# Reading the interface between a minibinder and a DUF192 protein

The target, a DUF192 domain-containing protein from Alphaproteobacteria: MQSVPARADRPDFDVIPLTLDRGDGTLIALEVEIASTPLQQQYGLMFVTALADNQGMLFVFPKAAMRSFWMKNTLIPLDMLFFDEAGVLVNSIADVPPRTLSARRSIAPARYVLELNGGSMARFGINGVVRLLLPDSLRSN

The starting binder, 73 residues long: QTFEEAIEYAKEYVKEFQNGGRGIDEADDWKGVSKEEKAEFNKLAKKAILKVLDKTYKLTDKQKNKLYKVLFQ

Structure prediction before any mutation:
Amino acid sequence: MQSVPARADRPDFDVIPLTLDRGDGTLIALEVEIASTPLQQQYGLMFVTALADNQGMLFVFPKAAMRSFWMKNTLIPLDMLFFDEAGVLVNSIADVPPRTLSARRSIAPARYVLELNGGSMARFGINGVVRLLLPDSLRSN
Amino acid sequence: QTFEEAIEYAKEYVKEFQNGGRGIDEADDWKGVSKEEKAEFNKLAKKAILKVLDKTYKLTDKQKNKLYKVLFQ
């Protein structure tokens, strides 16, 4: 994994490959930015104007907890996927409209939150049980 | 007027900068962000806002200068 050079208008984020397992034998390959510090997590995908279909952001928290997100300063629609400590999907919210300020919440404690372009769940066929296959680097944390 | 929309957005950001970013309620996450990190957050966000608004509204140099003053005052 190689660090991307700093942008003057975003925090630095490490980029990693990430795999989702749909549970039916289909693996989904993604390339995601990792938000693991408080600054990274609060900034998130704010002000991003485009994501490629296989790109997104994985929020990694020190422990599972109830999560509440909104679309403050977020300019593109997103799908939000909440995963528990074991990487099992807790719930998801598809096609969250940009700049909306109502709370979007996990329904049970989540340690990981994955944000993808709006419409990604439909495109990848995610409609039920899905697992986040954590690389060793995330398990070490 | 498009420039007026840009100014309104910038003023709203400046007014709201202490309210954090992507997390709500459990926004004790924002309380856990250090003072130094909050300063960096705001610096980065203000630069991003300027870029986005300039691109969206195709601002003149005069308009960009006015927007800059709102954001960085």
């Amino acid at each position: 994994m190689q660090s991307v050079p700093a942008r003057a208008d975003r925090p630095d984020f490490d980029v990693i490959p990430l795999t989702l397992d749909r549970g039916d034998g289909t693996l989904i390959a993604l390339e995601v930015e990792i938000a693991s510090t408080p600054l990274q997590q609060q900034y998130g995908l704010m002000f991003v104007t485009a994501l490629a279909d296989n790109q997104g952001m994985l929020f990694v928290f020190p422990k599972a907890a109830m999560r509440s997100f909104w679309m403050k300063n977020t300019l593109i629609p997103l799908d939000m996927l909440f995963f528990d400590e074991a990487g099992v999907l807790v719930n998801s919210i598809a096609d969250v409209p940009p700049r909306t300020l109502s709370a979007r919440r996990s329904i049970a404690p989540a340690r990981y939150v994955l944000e993808l372009n709006g419409g990604s769940m439909a495109r990848f066929g995610i409609n039920g049980v899905v697992r986040l296959l954590l690389p060793d680097s995330l398990r070490s944390n | 007027q498009t420039f007026e929309e840009a100014i309104e957005y910038a003023k709203e950001y400046v007014k709201e900068f202490q309210n954090g970013g992507r997390g709500i309620d459990e926004a004790d996450d924002w309380k856990g962000v250090s003072k130094e990190e909050k300063a960096e957050f705001n610096k980065l966000a203000k630069k991003a806002i300027l870029k986005v608004l300039d691109k969206t509204y195709k601002l003149t140099d005069k308009q960009k200068n006015k927007l800059y003053k709102v954001l960085f005052q």

The site includes a target helix bearing P38, L39, Q42 and Y43, the neighboring M46 and F47, and loops around D9 and W70. The binder meets it with its first two helices and the loop between them, where R22 forms a salt bridge with target E115.

All structures and binding effects here are computed, not measured. Each variant is made from, and compared with, the parent sequence, meaning the best design so far. Mutations always refer to the binder.

## E37N+L44N

This variant scores far below the starting design. Both positions lie in helix 2, with E37 against target L39, and L44 against target D9, R10, P11 and Y43. Asparagine is shorter, polar and poor at supporting helices, which may matter, but no reliable pose emerges to inspect.

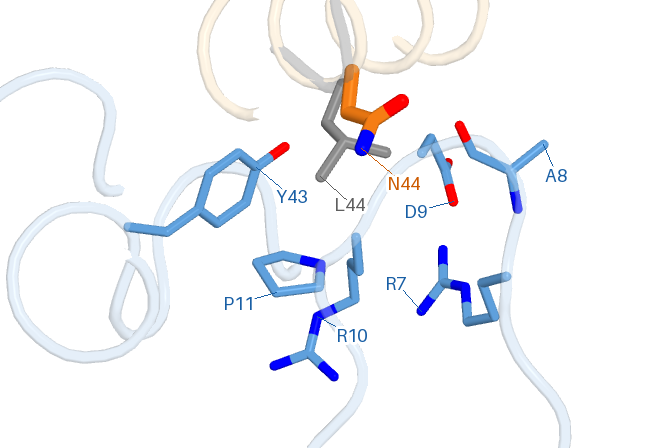
L44N laid onto the parent's pose near target D9, R10, P11 and Y43, with the old side chain gray, the new one orange and target residues blue. Throughout, dashed lines are the polar contacts of just the one model drawn; only those that persist from model to model count as bonds in the text.

## K11E+A45V

The pair is predicted to weaken binding. Position 11, in helix 1, makes no lasting target contact. In helix 2, A45 touches target F47, and valine also reaches target Y43. However, the pose shifts, and binder G20 and G21 lose backbone hydrogen bonds to the target. The extra bulk may push the binder out of place.

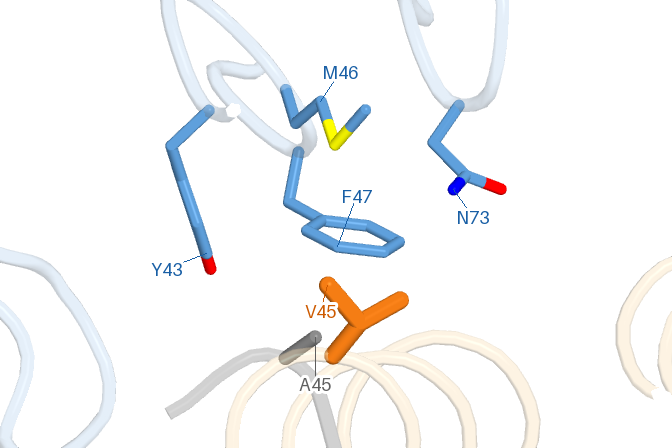
A45V beside target Y43 and F47.

## K11E+Y13M+G23Y+Y68R

This combination scores above the starting design and becomes the parent sequence. In helix 1, Y13 only grazes target N73, whereas methionine lies against N73 and F47 and bonds to N73 through its backbone. In the loop, tyrosine replaces a glycine that makes little contact and meets target Q41, Q42, F61 and F69. Binder E16 also engages target K72 and N73. Positions 11 and 68 stay off the interface, so 13 and 23 are the likelier contributors, though neither is tested alone.

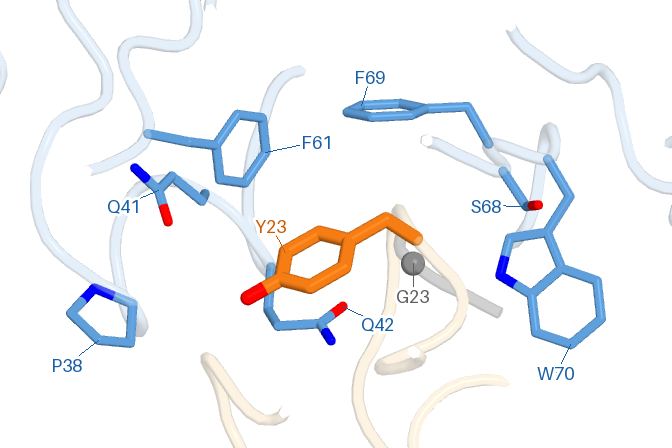
G23Y among target Q41, Q42, F61 and F69.

## Y23V+N42D

These mutations are predicted to strengthen binding, and both are carried forward. Valine gives up tyrosine's reach to target F61 but retains Q41, F69 and the backbone hydrogen bond to Q42. Binder I24 regains target F69, and binder N19 and K47 add hydrogen bonds. A compact side chain may let the loop settle better. Position 42, in helix 2, has no persistent target contact, though an indirect effect is possible.

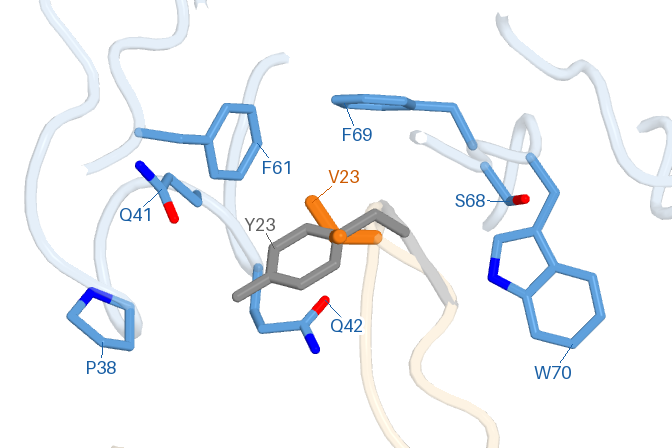
Y23V near target Q41, Q42 and F69.

## A45V+K47L

The variant falls far below the parent sequence. Leucine stays against target D9 but cannot make lysine's hydrogen bond to the backbone of target A6. V45 again reaches target Y43, while binder L44 loses its bond to that residue and its contact with target A8. Crowding and the lost charge are both plausible costs.

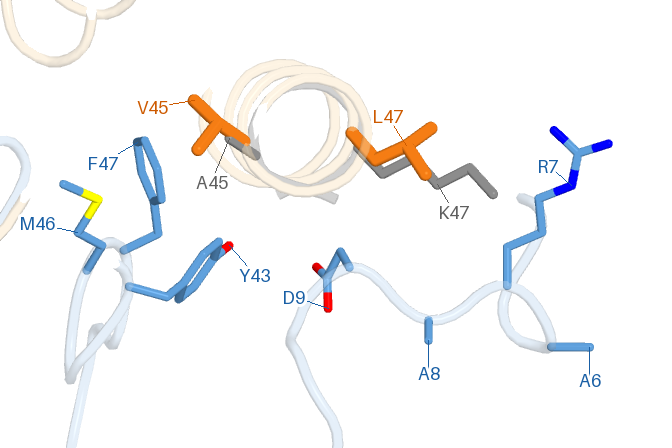
K47L and A45V near target A6, D9, Y43 and F47.

## R22S+I24Y

Predicted binding weakens sharply with these loop mutations. R22 lies along target Q42 and M46, hydrogen-bonds to T74 and the W70 backbone, and pairs with E115. Serine keeps the backbone-to-backbone bonds but is too short for those deeper interactions. Tyrosine at 24 also loses isoleucine's contacts with target F69 and A103.

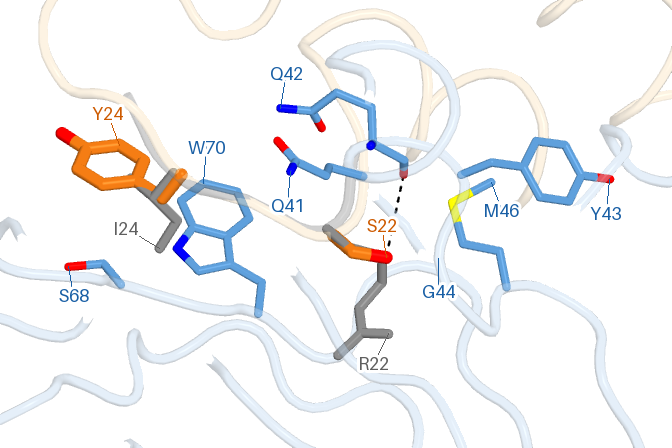
R22S and I24Y near target Q42, M46, S68 and W70.

## G20S+L44N+A45E+I49L

Together these score far below the parent sequence. N44 retains only target D9 from leucine's broad patch. E45 gains a salt bridge to target K72 and a hydrogen bond to N73, S20 adds contact with target W70, and L49 still touches target F47. The new polar bonds may not repay the lost packing and the cost of burying a charge.

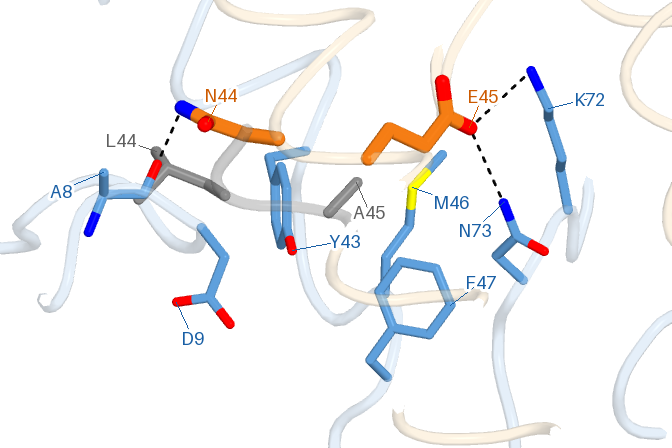
L44N and A45E near target D9, Y43, F47 and K72.

## V23G+L44M

A large drop in predicted binding follows. Without a side chain, position 23 loses its packing with target Q41 and F69, and its backbone bond to Q42 goes too. Glycine may also loosen the loop. Methionine preserves much of L44's patch, though here it loses target A8 and the backbone bond to Y43.

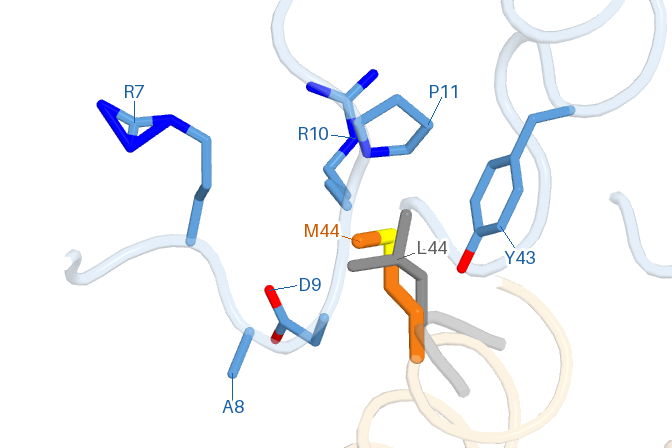
L44M beside target D9, R10, P11 and Y43.

## Y9F+R22H

This pair scores below the parent sequence. In helix 1, removing the Y9 hydroxyl replaces a hydrogen bond to target R99 with simple contact. Histidine at 22 meets target F59 and F69 and hydrogen-bonds to E115, but the salt bridge and the T74 bond disappear. Being shorter and usually neutral, it is probably an incomplete substitute for arginine.

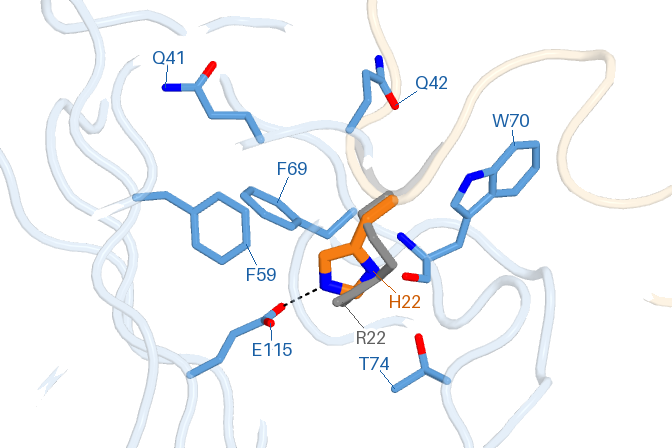
R22H near target F59, F69, W70 and E115.

## R22K+L44V

Binding is predicted to weaken. Lysine reproduces arginine's contacts, including the salt bridge to target E115. Valine at 44 picks up target V4 but loses A8, P11 and the backbone bond to Y43. That makes the shorter, helix-disfavoring valine the more visible suspect, without clearing lysine.

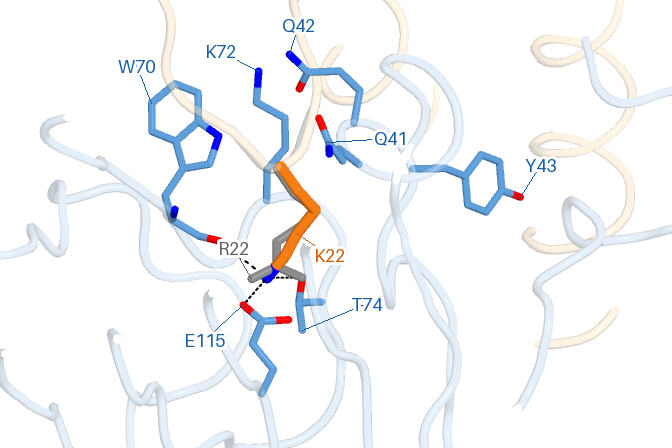
R22K near target Q42, W70, T74 and E115.

## V33L+V52L

The variant scores about level with the parent sequence, which is retained. In the loop, L33 adds target L39 to valine's contact with P38, while binder W30 loses target Q42. In helix 2, L52 touches target L75 just as valine does. These edge positions seem to tolerate modest hydrophobic growth.

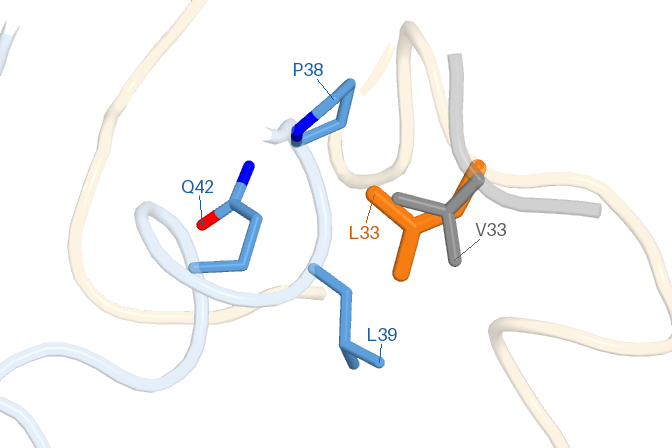
V33L beside target P38 and L39.

## R22Y+K51R

These mutations lower predicted binding. Tyrosine touches a broad target surface, including L45, F59 and F69, and hydrogen-bonds to E115, yet loses the salt bridge and the bonds to W70 and T74. In helix 2, R51 preserves the salt bridge to target D9 but approaches the like-charged target R7. Wider contact apparently does not offset poorer polar matching.

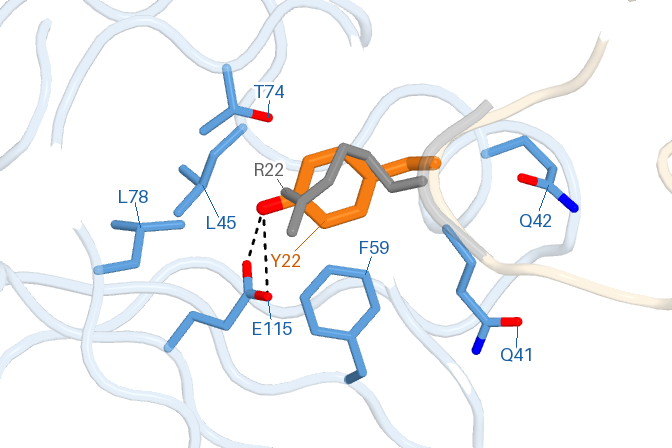
R22Y among target Q42, L45, F59 and E115.

## G20Y+V33F

This aromatic pair scores far below the parent sequence. Y20 keeps the backbone bond to target K72 without adding packing, and F33 extends from target P38 to L39 and Q42. Meanwhile, binder N19 and D29 lose backbone bonds to the target. The loop may need glycine's flexibility at 20, or lack room for a ring at 33.

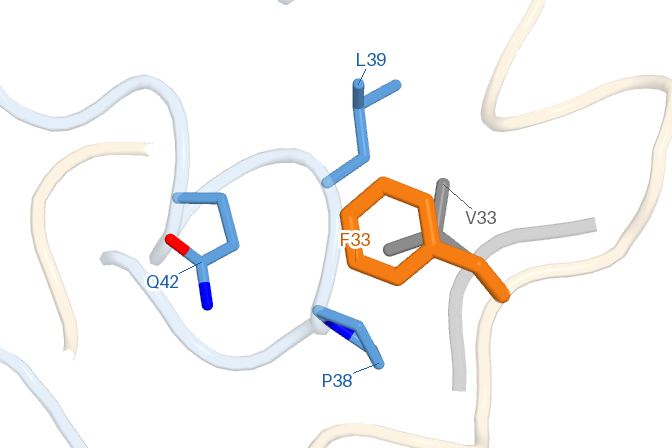
V33F beside target P38, L39 and Q42.

## V23G+A45E

The predicted loss of binding is large. The variant removes the side chain touching target Q41 and F69 and puts a charge where alanine meets target F47. Both seem unfavorable, but the pose is too uncertain to show what happens.

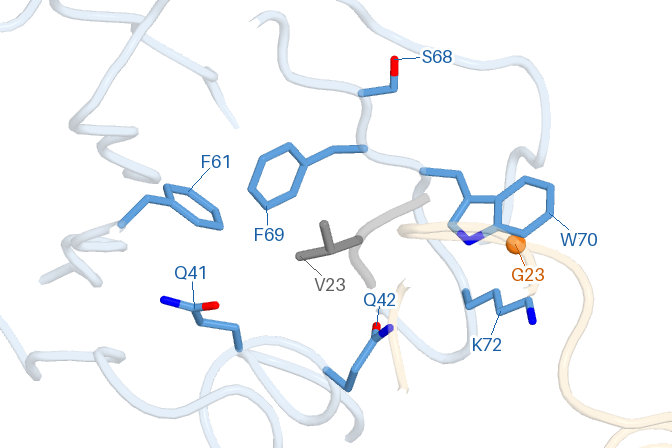
V23G laid onto the parent's pose near target Q41, Q42 and F69.

## N19D+V33S+L44R+A45V

This set lands far below the parent sequence. In the loop, D19 trades a backbone bond to target K72 for a salt bridge, and S33 nearly leaves target P38. R44 hydrogen-bonds to the target backbone at R7, D9 and R10 but loses leucine's packing with A8 and R10. V45 again reaches target Y43. Lost hydrophobic fit may outweigh the added polar bonds.

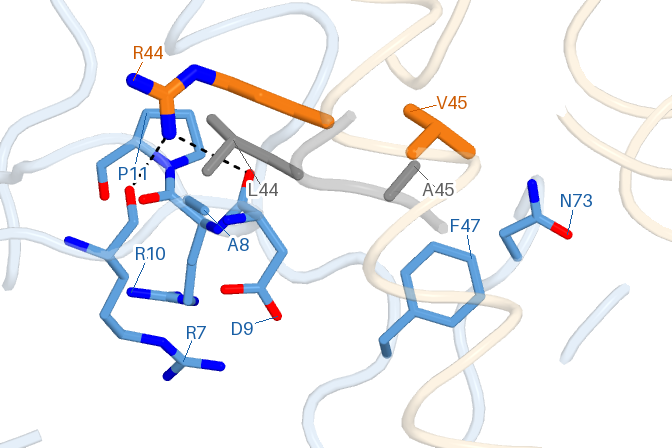
L44R and A45V near target R7, D9, R10 and F47.

## V23E+G32R+A45V+A48V

Here binding is predicted to weaken greatly. E23 forms a salt bridge with target R67 but leaves Q41, and R32, in the loop, finds no stable partner. The helix 2 valines keep target F47, with V45 adding Y43 and V48 adding D9. Binder N19 and R22 lose backbone bonds to target K72 and Q42, respectively, possibly because the bulkier helix face displaces the loop.

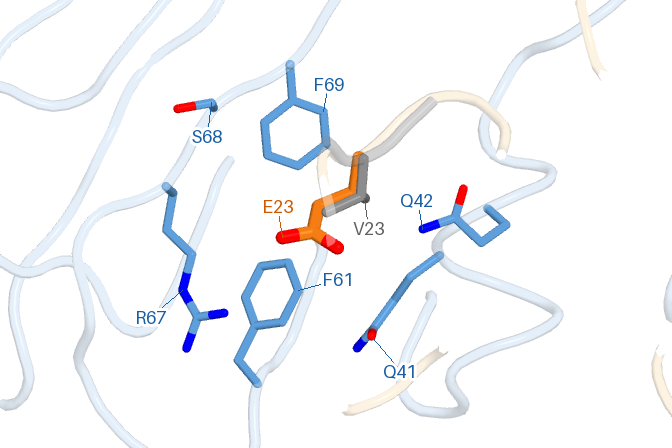
V23E near target Q42, F61, R67 and F69.

## E16V+L44M

The variant scores below the parent sequence. This time methionine keeps all of leucine's contacts. Valine at 16, in helix 1, stays against target K72 but loses glutamate's salt bridge to R99 and hydrogen bond to the N73 backbone, the likelier explanation.

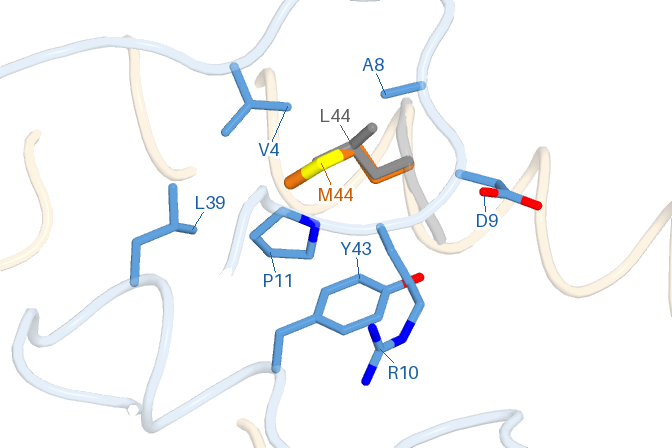
L44M near target A8, D9, R10, P11 and Y43.

## F17L+R22Y+I24Y+L44E

Predicted binding drops steeply, and the complex cannot be modelled with confidence. F17, in helix 1, only brushes the target, but the other mutations replace major contacts. Tyrosine removes the charge facing target E115, another ring replaces I24, and glutamate at 44 would sit near the acidic target D9. Their separate effects are unknown.

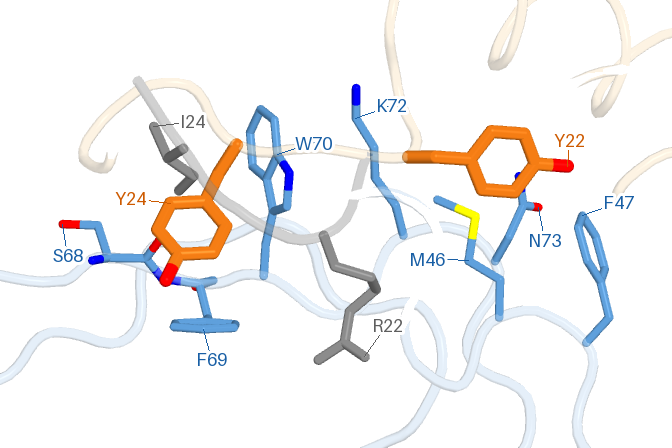
R22Y and I24Y laid onto the parent's pose near target M46, S68, F69 and W70.

## E16T+V33R+E37I+K47R

This combination scores below the parent sequence. T16 still touches target K72 and N73 but loses the salt bridge to R99, as does binder E12. R47 bonds to the target backbone at A8 instead of A6 and brings its charge close to target R7. R33 and I37 change contacts little, so poorer charge matching is a reasonable inference.

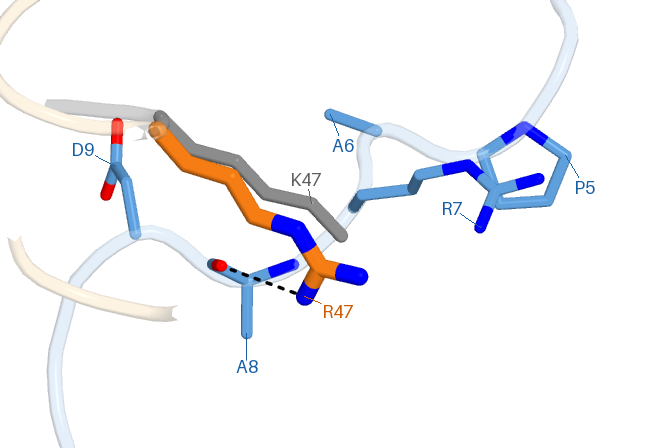
K47R near target A6, R7, A8 and D9.

## The best design and what the target favors

The best design comes from Y23V+N42D and differs from the start by K11E+Y13M+G23V+N42D+Y68R. It scores far above the starting design, with a confidently predicted interface.

Its sequence: QTFEEAIEYAEEMVKEFQNGGRVIDEADDWKGVSKEEKAEFDKLAKKAILKVLDKTYKLTDKQKNKLRKVLFQ

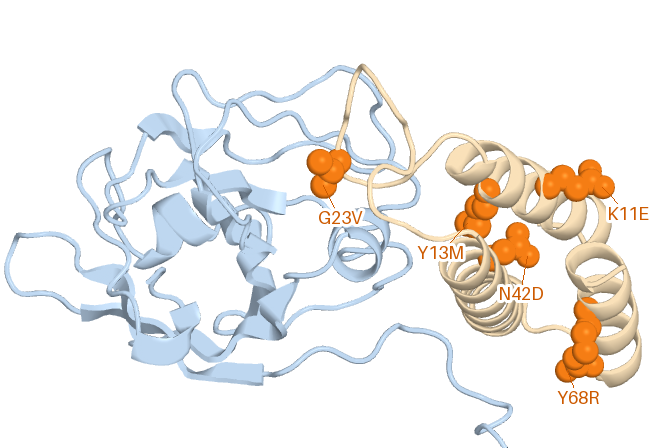
The whole final complex, with the target pale blue, the binder pale orange and side chains that differ from the start as orange spheres.

Every variant changes several positions, so individual preferences remain inferences. In the binder's loop, the predictions favor backbone hydrogen bonds to target Q42, S68, W70 and K72, with glycine kept at 20. Position 22 suits a long, positive side chain reaching target E115, while compact hydrophobic V23 and I24 cover target F69.

In helix 2, they favor F41 against the target helix, leucine at 44 between target P11 and Y43, and small alanines at 45 and 48 against target F47. Lysines at 47 and 51 suit target D9, whereas arginines come close to target R7. In helix 1, they favor M13 against target F47 and N73, with Y9, E12 and E16 offering polar partners to target R99.

The changes to avoid, by these predictions, are short or neutral residues at 22, glycine at 23, tyrosine at 24, polar residues at 44, and bulk or charge at 45. An added contact seldom appears to help if the loop's backbone bonds are lost in exchange.